Mutations in a minibinder against angiotensin-converting enzyme 2

The target surface covered by the binder is formed mostly by helices, with a short connecting loop among them. The target is a protein from Pentapetalae annotated as angiotensin-converting enzyme 2, possibly a single domain of it, and the binder has 92 residues. All structures and binding effects described here are computed, and only experiments could confirm them.

Target sequence: MGESSTSYIRMVQRLIEECIIFKMSKEECMEALSNHANIQPIITSTVWKELEKENKEFFEAYAKSREERGSELETRQGIQKLLLDSFKKDTATSDAYCDNN

Starting binder: SSSASSPEDFIEELRRFREENENNPEARREELKIALKALMAMLDDDAKAIFREAAEDDEVDIETLVEILEDFDVSEDIAKELVEVFFEMARQ

Every mutation is in the binder, and each mutant is made from and compared with the best design so far. That is initially the starting design, which cannot be placed reliably on the target.

1. R15H in helix 1 and E30M in helix 2 replace charged residues that have no assignable contacts. Predicted affinity is essentially unchanged. The binding position remains uncertain, and neither mutation is kept.

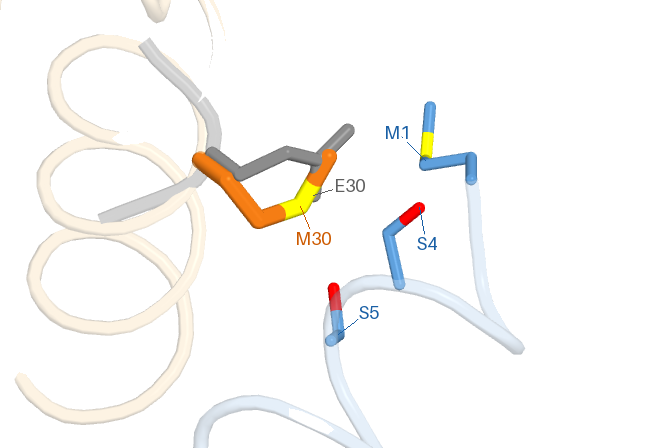
E30M near target M1, S4 and S5, with the old side chain in gray, the new one in orange and target residues in blue. In every panel, a dashed line is a polar contact in that particular model; the discussion ignores those that don't recur across predictions.

2. E31D shortens an acidic side chain in helix 2 whose partners are unknown. Predicted affinity falls. Aspartate suits helices less well than glutamate, but without a dependable model of the complex this explanation is tentative.

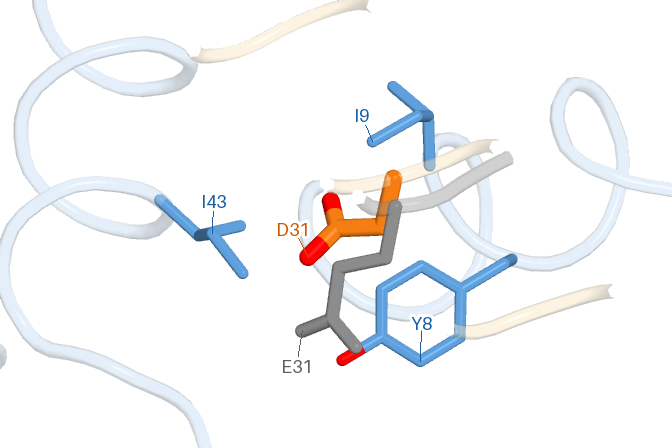
E31D with target Y8, I9 and I43.

3. S1W and A4L enlarge residues in the N-terminal loop, while R15T and E31I remove charges from the helices. None of the original residues has known contacts. The combination lowers predicted affinity. The binder still has no settled placement, and the individual effects cannot be separated.

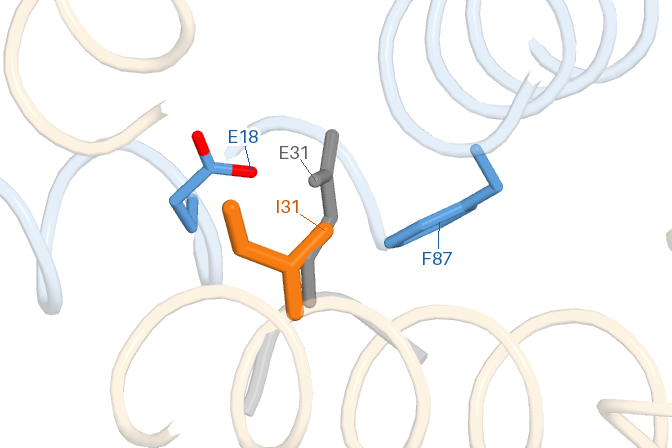
E31I with target E18 and F87.

4. F10H puts a polar ring in place of a hydrophobic one in helix 1, again with no contacts established. A fall in predicted affinity follows. Lost hydrophobic packing could be responsible, although the complex is too uncertain to show it.

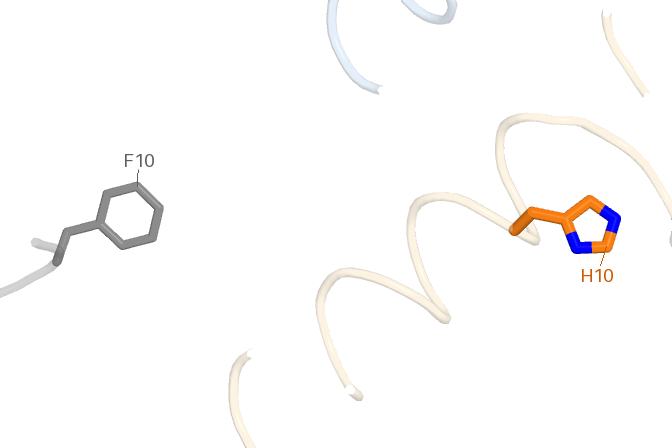
F10H, with no target residue near enough to be drawn.

5. F10Y, E13Q and F17L alter helix 1, and I34V trims a side chain in helix 2, all at positions without defined partners. Predicted affinity drops. No trustworthy binding position emerges to explain why, and the starting design remains the best so far.

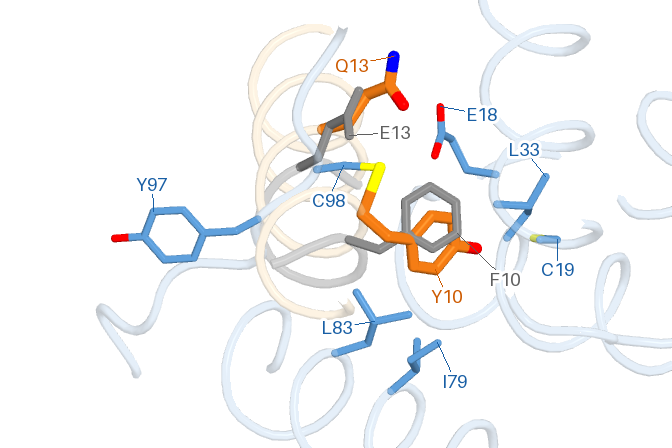
F10Y and E13Q with target residues including E18, C19, L33 and L83.

6. M42N exchanges a flexible, nonpolar helix 2 residue, whose contacts are unknown, for a short amide. Predicted affinity rises, and the binder now takes a well-defined position. N42 forms a hydrogen bond with target K49, suggesting that a polar group suits this spot beside a lysine. M42N is carried forward.

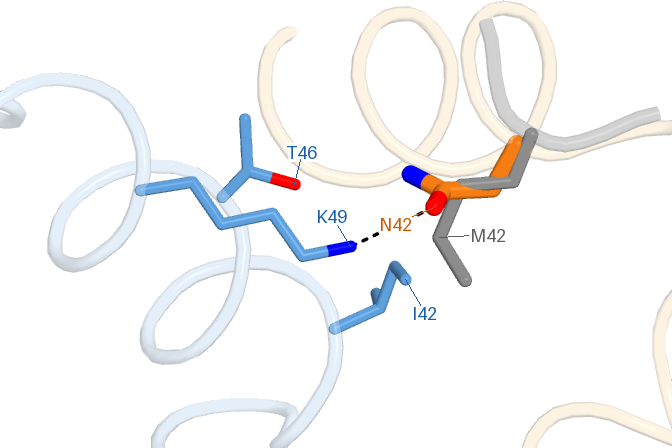
M42N with target I42, T46 and K49.

7. A4Y enlarges a loop residue that rests against target F22. Predicted affinity hardly moves. The tyrosine makes no lasting contact with the target, which suggests that the alanine's contact is dispensable. A4 is retained.

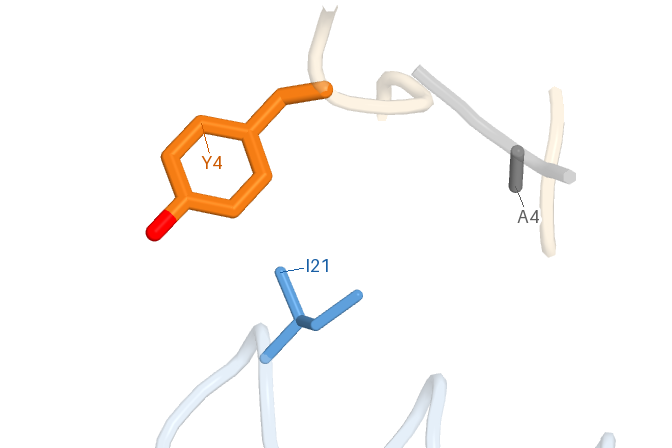
A4Y with target I21.

8. A4L changes the same loop residue beside target F22, and F17A removes a helix 1 ring that lies against target Y8, M11, L15 and I39. Predicted affinity falls steeply, and the binder can no longer be placed reliably. Emptying the hydrophobic space filled by F17 is the likelier cause, though neither mutation is tested alone.

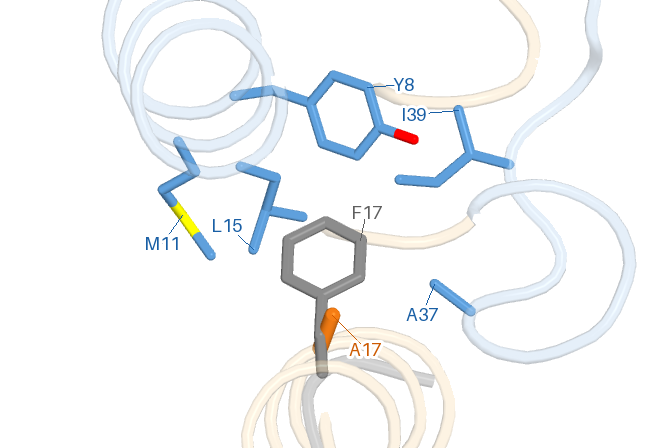
F17A with target Y8, M11, L15, A37 and I39.

9. F10L, E31S, D58R and V74I are combined. Binder F10 sits against target L15, E18, C19 and F22, and E31 against target Y8. In the loops, D58 has no lasting target contact and V74 grazes target Q40. The result is a large fall in predicted affinity, with the binding position again undefined. Shrinking F10 and E31 plausibly costs packing on both helices, but no single mutation can be blamed.

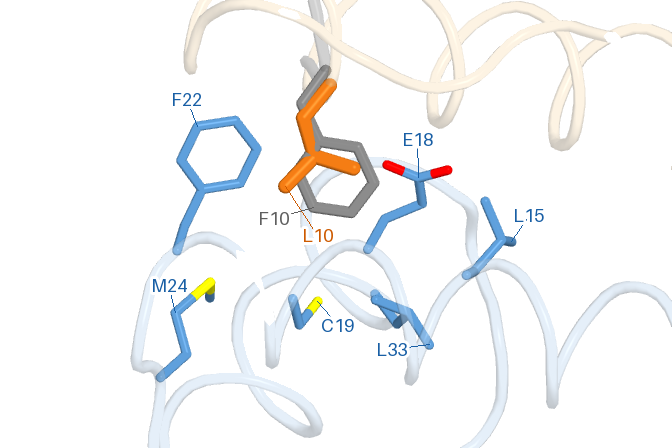
F10L with target L15, E18, C19, F22, M24 and L33.

10. A35L enlarges a helix 2 residue that meets target I43. Predicted affinity declines. The leucine still touches target I43 and also reaches target Q40, so added contact is not necessarily helpful. The helix may need a small side chain here to sit close to the target.

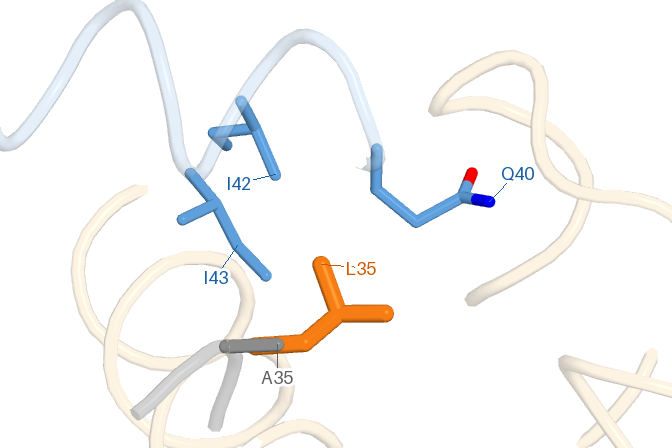
A35L with target Q40, I42 and I43.

11. A4M places a long, flexible side chain where alanine touches target F22. There is no appreciable change in predicted affinity. Methionine contacts both target I21 and F22, but packing from this loop seems to count for little, and the mutation is not kept.

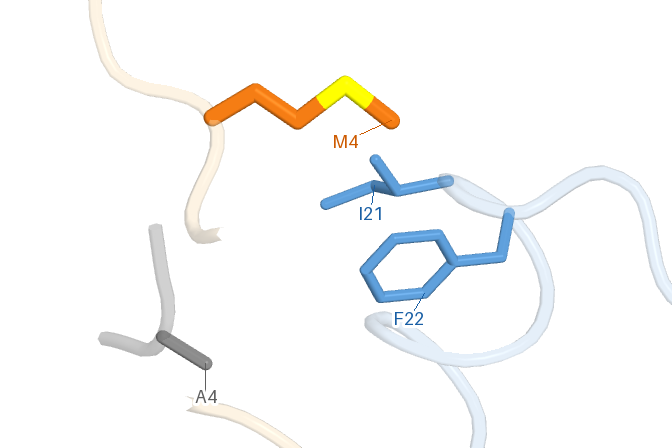
A4M with target I21 and F22.

12. K33E reverses the charge of a helix 2 residue with no stable target contact, and I34V shortens its neighbor, which lies against target S5, Y8, I9 and I43. Together they raise predicted affinity. E33 has no steady partner either, and V34 keeps only target I9 and I43. Elsewhere, binder E30 comes to rest on target Y8, while binder E13 loses a salt bridge to target R14. These contacts do not clearly explain the gain, and both mutations are carried forward.

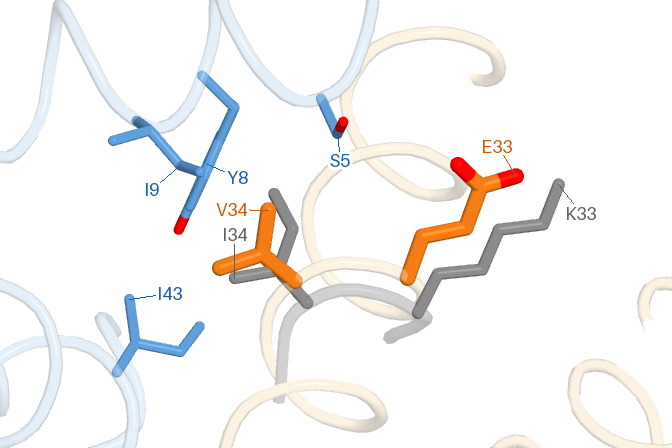
I34V and K33E with target S5, Y8, I9 and I43.

13. R15P introduces proline into helix 1, where arginine only brushes target H36. Predicted affinity falls sharply. Proline keeps that marginal contact, but binder F17 loses target Y8, and binder E13 moves away from target L15 and E18. New hydrogen bonds, from binder E30 to the target S5 backbone and from binder N42 to target T46, do not compensate. Proline lacks a backbone amide hydrogen and probably distorts the helix that carries F10 and F17.

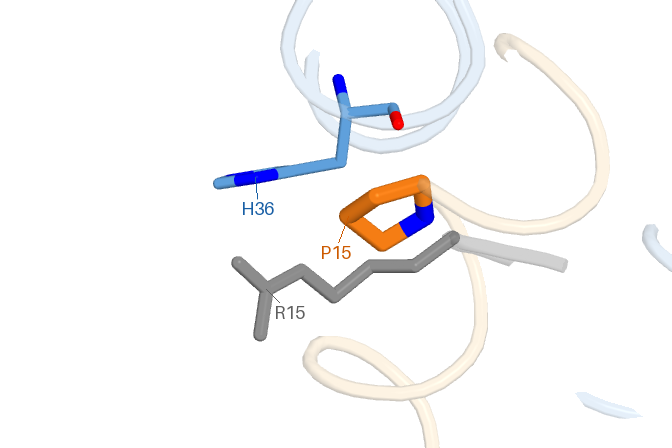
R15P with target H36.

14. E30A truncates the helix 2 glutamate lying against target Y8. Predicted affinity rises. The alanine sits against target S4, and binder E33 gains a hydrogen bond to target S5. A small, helix-favoring residue may let this segment settle closer. Methionine made no difference in mutant 1, but that was alongside R15H in a binder with no defined placement. E30A joins the best design so far.

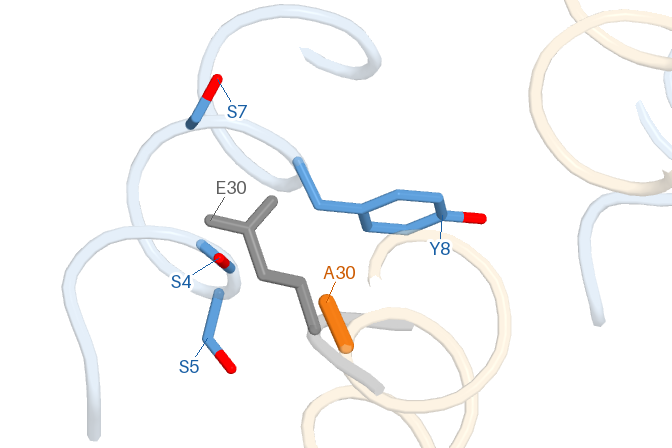
E30A with target S4, S5, S7 and Y8.

15. S1A changes the terminal residue, which has no persistent target contact, and E31D shortens a glutamate that both leans on and hydrogen-bonds to target Y8. Predicted affinity drops steeply, and the defined binding position is lost. E31D was also unfavorable alone in mutant 2, making it the probable cause. Aspartate keeps the charge but may be too short to engage the tyrosine in the same way.

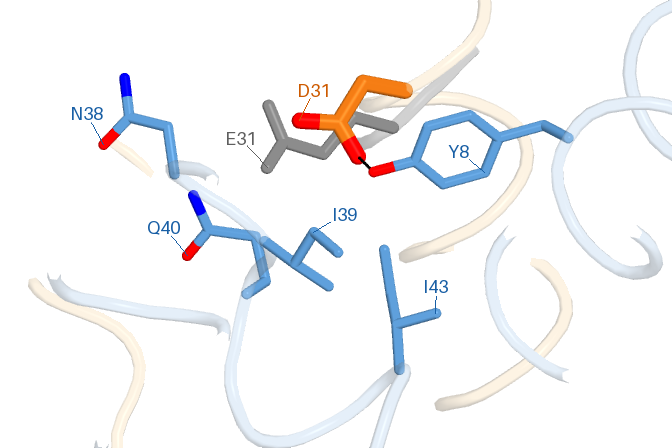
E31D with target Y8, N38, I39, Q40 and I43.

16. N21V in helix 1, L39I and A41S in helix 2, and D46E in helix 3 are made together. Of the original residues, only L39 has a steady partner, target I42. The set brings a rise in predicted affinity. Binder I39 keeps that contact, V21 grazes target Y8, and binder V74 now rests on target Q40, while S41 and E46 make no lasting contacts. Small packing adjustments may add up, but the credit cannot be divided. All four are carried forward.

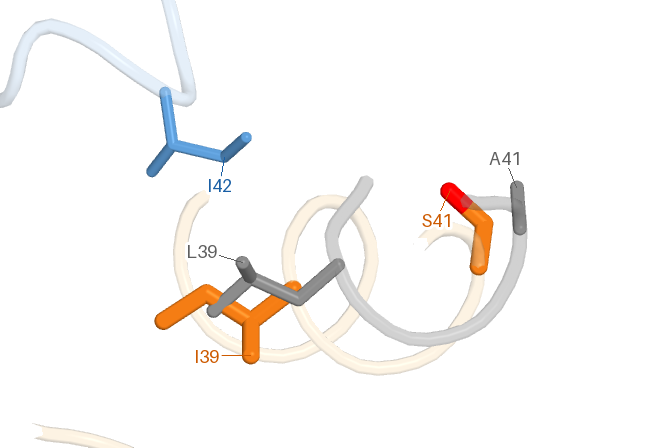
L39I and A41S with target I42.

17. F72Y adds a hydroxyl to a helix 4 ring that lies against target I42. Predicted affinity stays about level. The tyrosine only skims target I42, and binder A4 gains a backbone hydrogen bond to target E18. These changes may offset each other or both be minor, and F72 is retained.

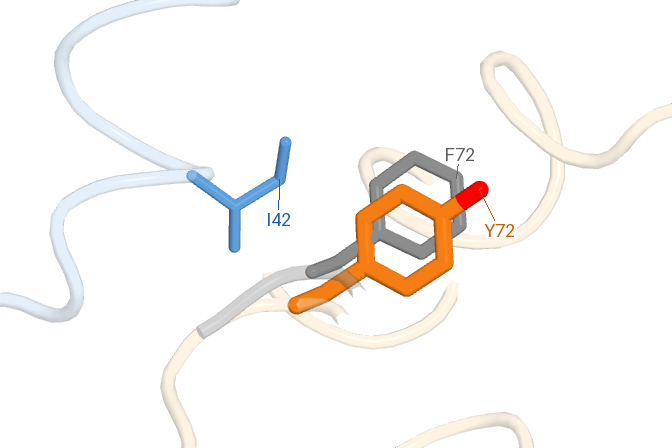
F72Y with target I42.

18. L14F enlarges a helix 1 residue nestled among target L15, L33, H36 and A37. Predicted affinity falls. The ring keeps those neighbors and adds target A32, while binder F10 reaches target M24 and V21 settles on target Y8. However, binder P7 loses target F22. Leucine seems to fill this pocket already, so the larger ring may displace the helix.

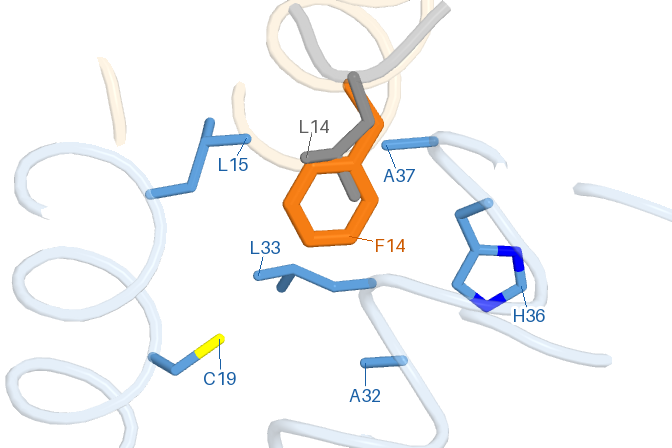
L14F with target L15, C19, A32, L33, H36 and A37.

The best design overall is mutant 16, which carries N21V, E30A, K33E, I34V, L39I, A41S, M42N and D46E. Its interface is modelled with confidence, and its predicted affinity is far above that of the starting design.

Final binder: SSSASSPEDFIEELRRFREEVENNPEARRAELEVALKAIMSNLDDEAKAIFREAAEDDEVDIETLVEILEDFDVSEDIAKELVEVFFEMARQ

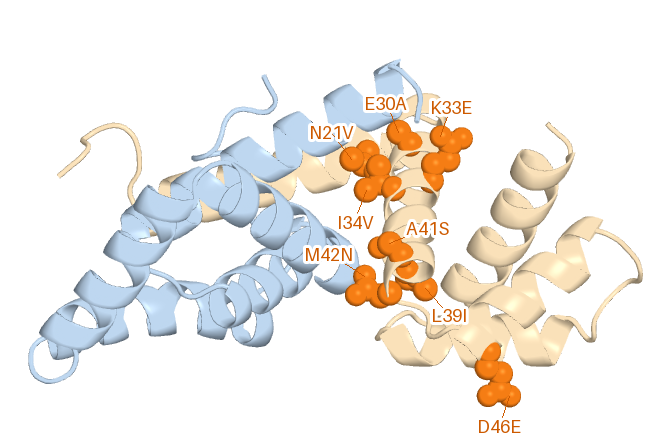
The final complex, with the target in pale blue, the binder in pale orange and side chains that differ from the start as orange spheres.

The predictions favor a binder that lays two helices against this largely hydrophobic surface. On binder helix 1, aromatic F10 and F17 flank L14, and all three meet target L15. F10 extends to target C19 and F22, and F17 to target Y8, M11 and I39. Binder P7 and I11 cover target L83, and R18 lies against target A37 and N38.

On binder helix 2, the models favor compact side chains: A30 against target S4, V34 among target S5, Y8, I9 and I43, and A35 against target I43. Binder A38 and I39, with F72 from helix 4, cover target I42. Binder E31 and E33 supply hydrogen bonds to target Y8 and S5, respectively. Asparagine is favored over methionine at binder position 42, although its bond to target K49 is absent from the final model.

The predictions argue against extra bulk at binder positions 14 and 35, histidine at 10, proline at 15 and aspartate at 31. Shrinking F10 or F17 also looks unfavorable, though this is tested only in combinations. Enlarging binder A4 brings no predicted gain, so a close fit along the two helices appears to matter more than added contact at the edge.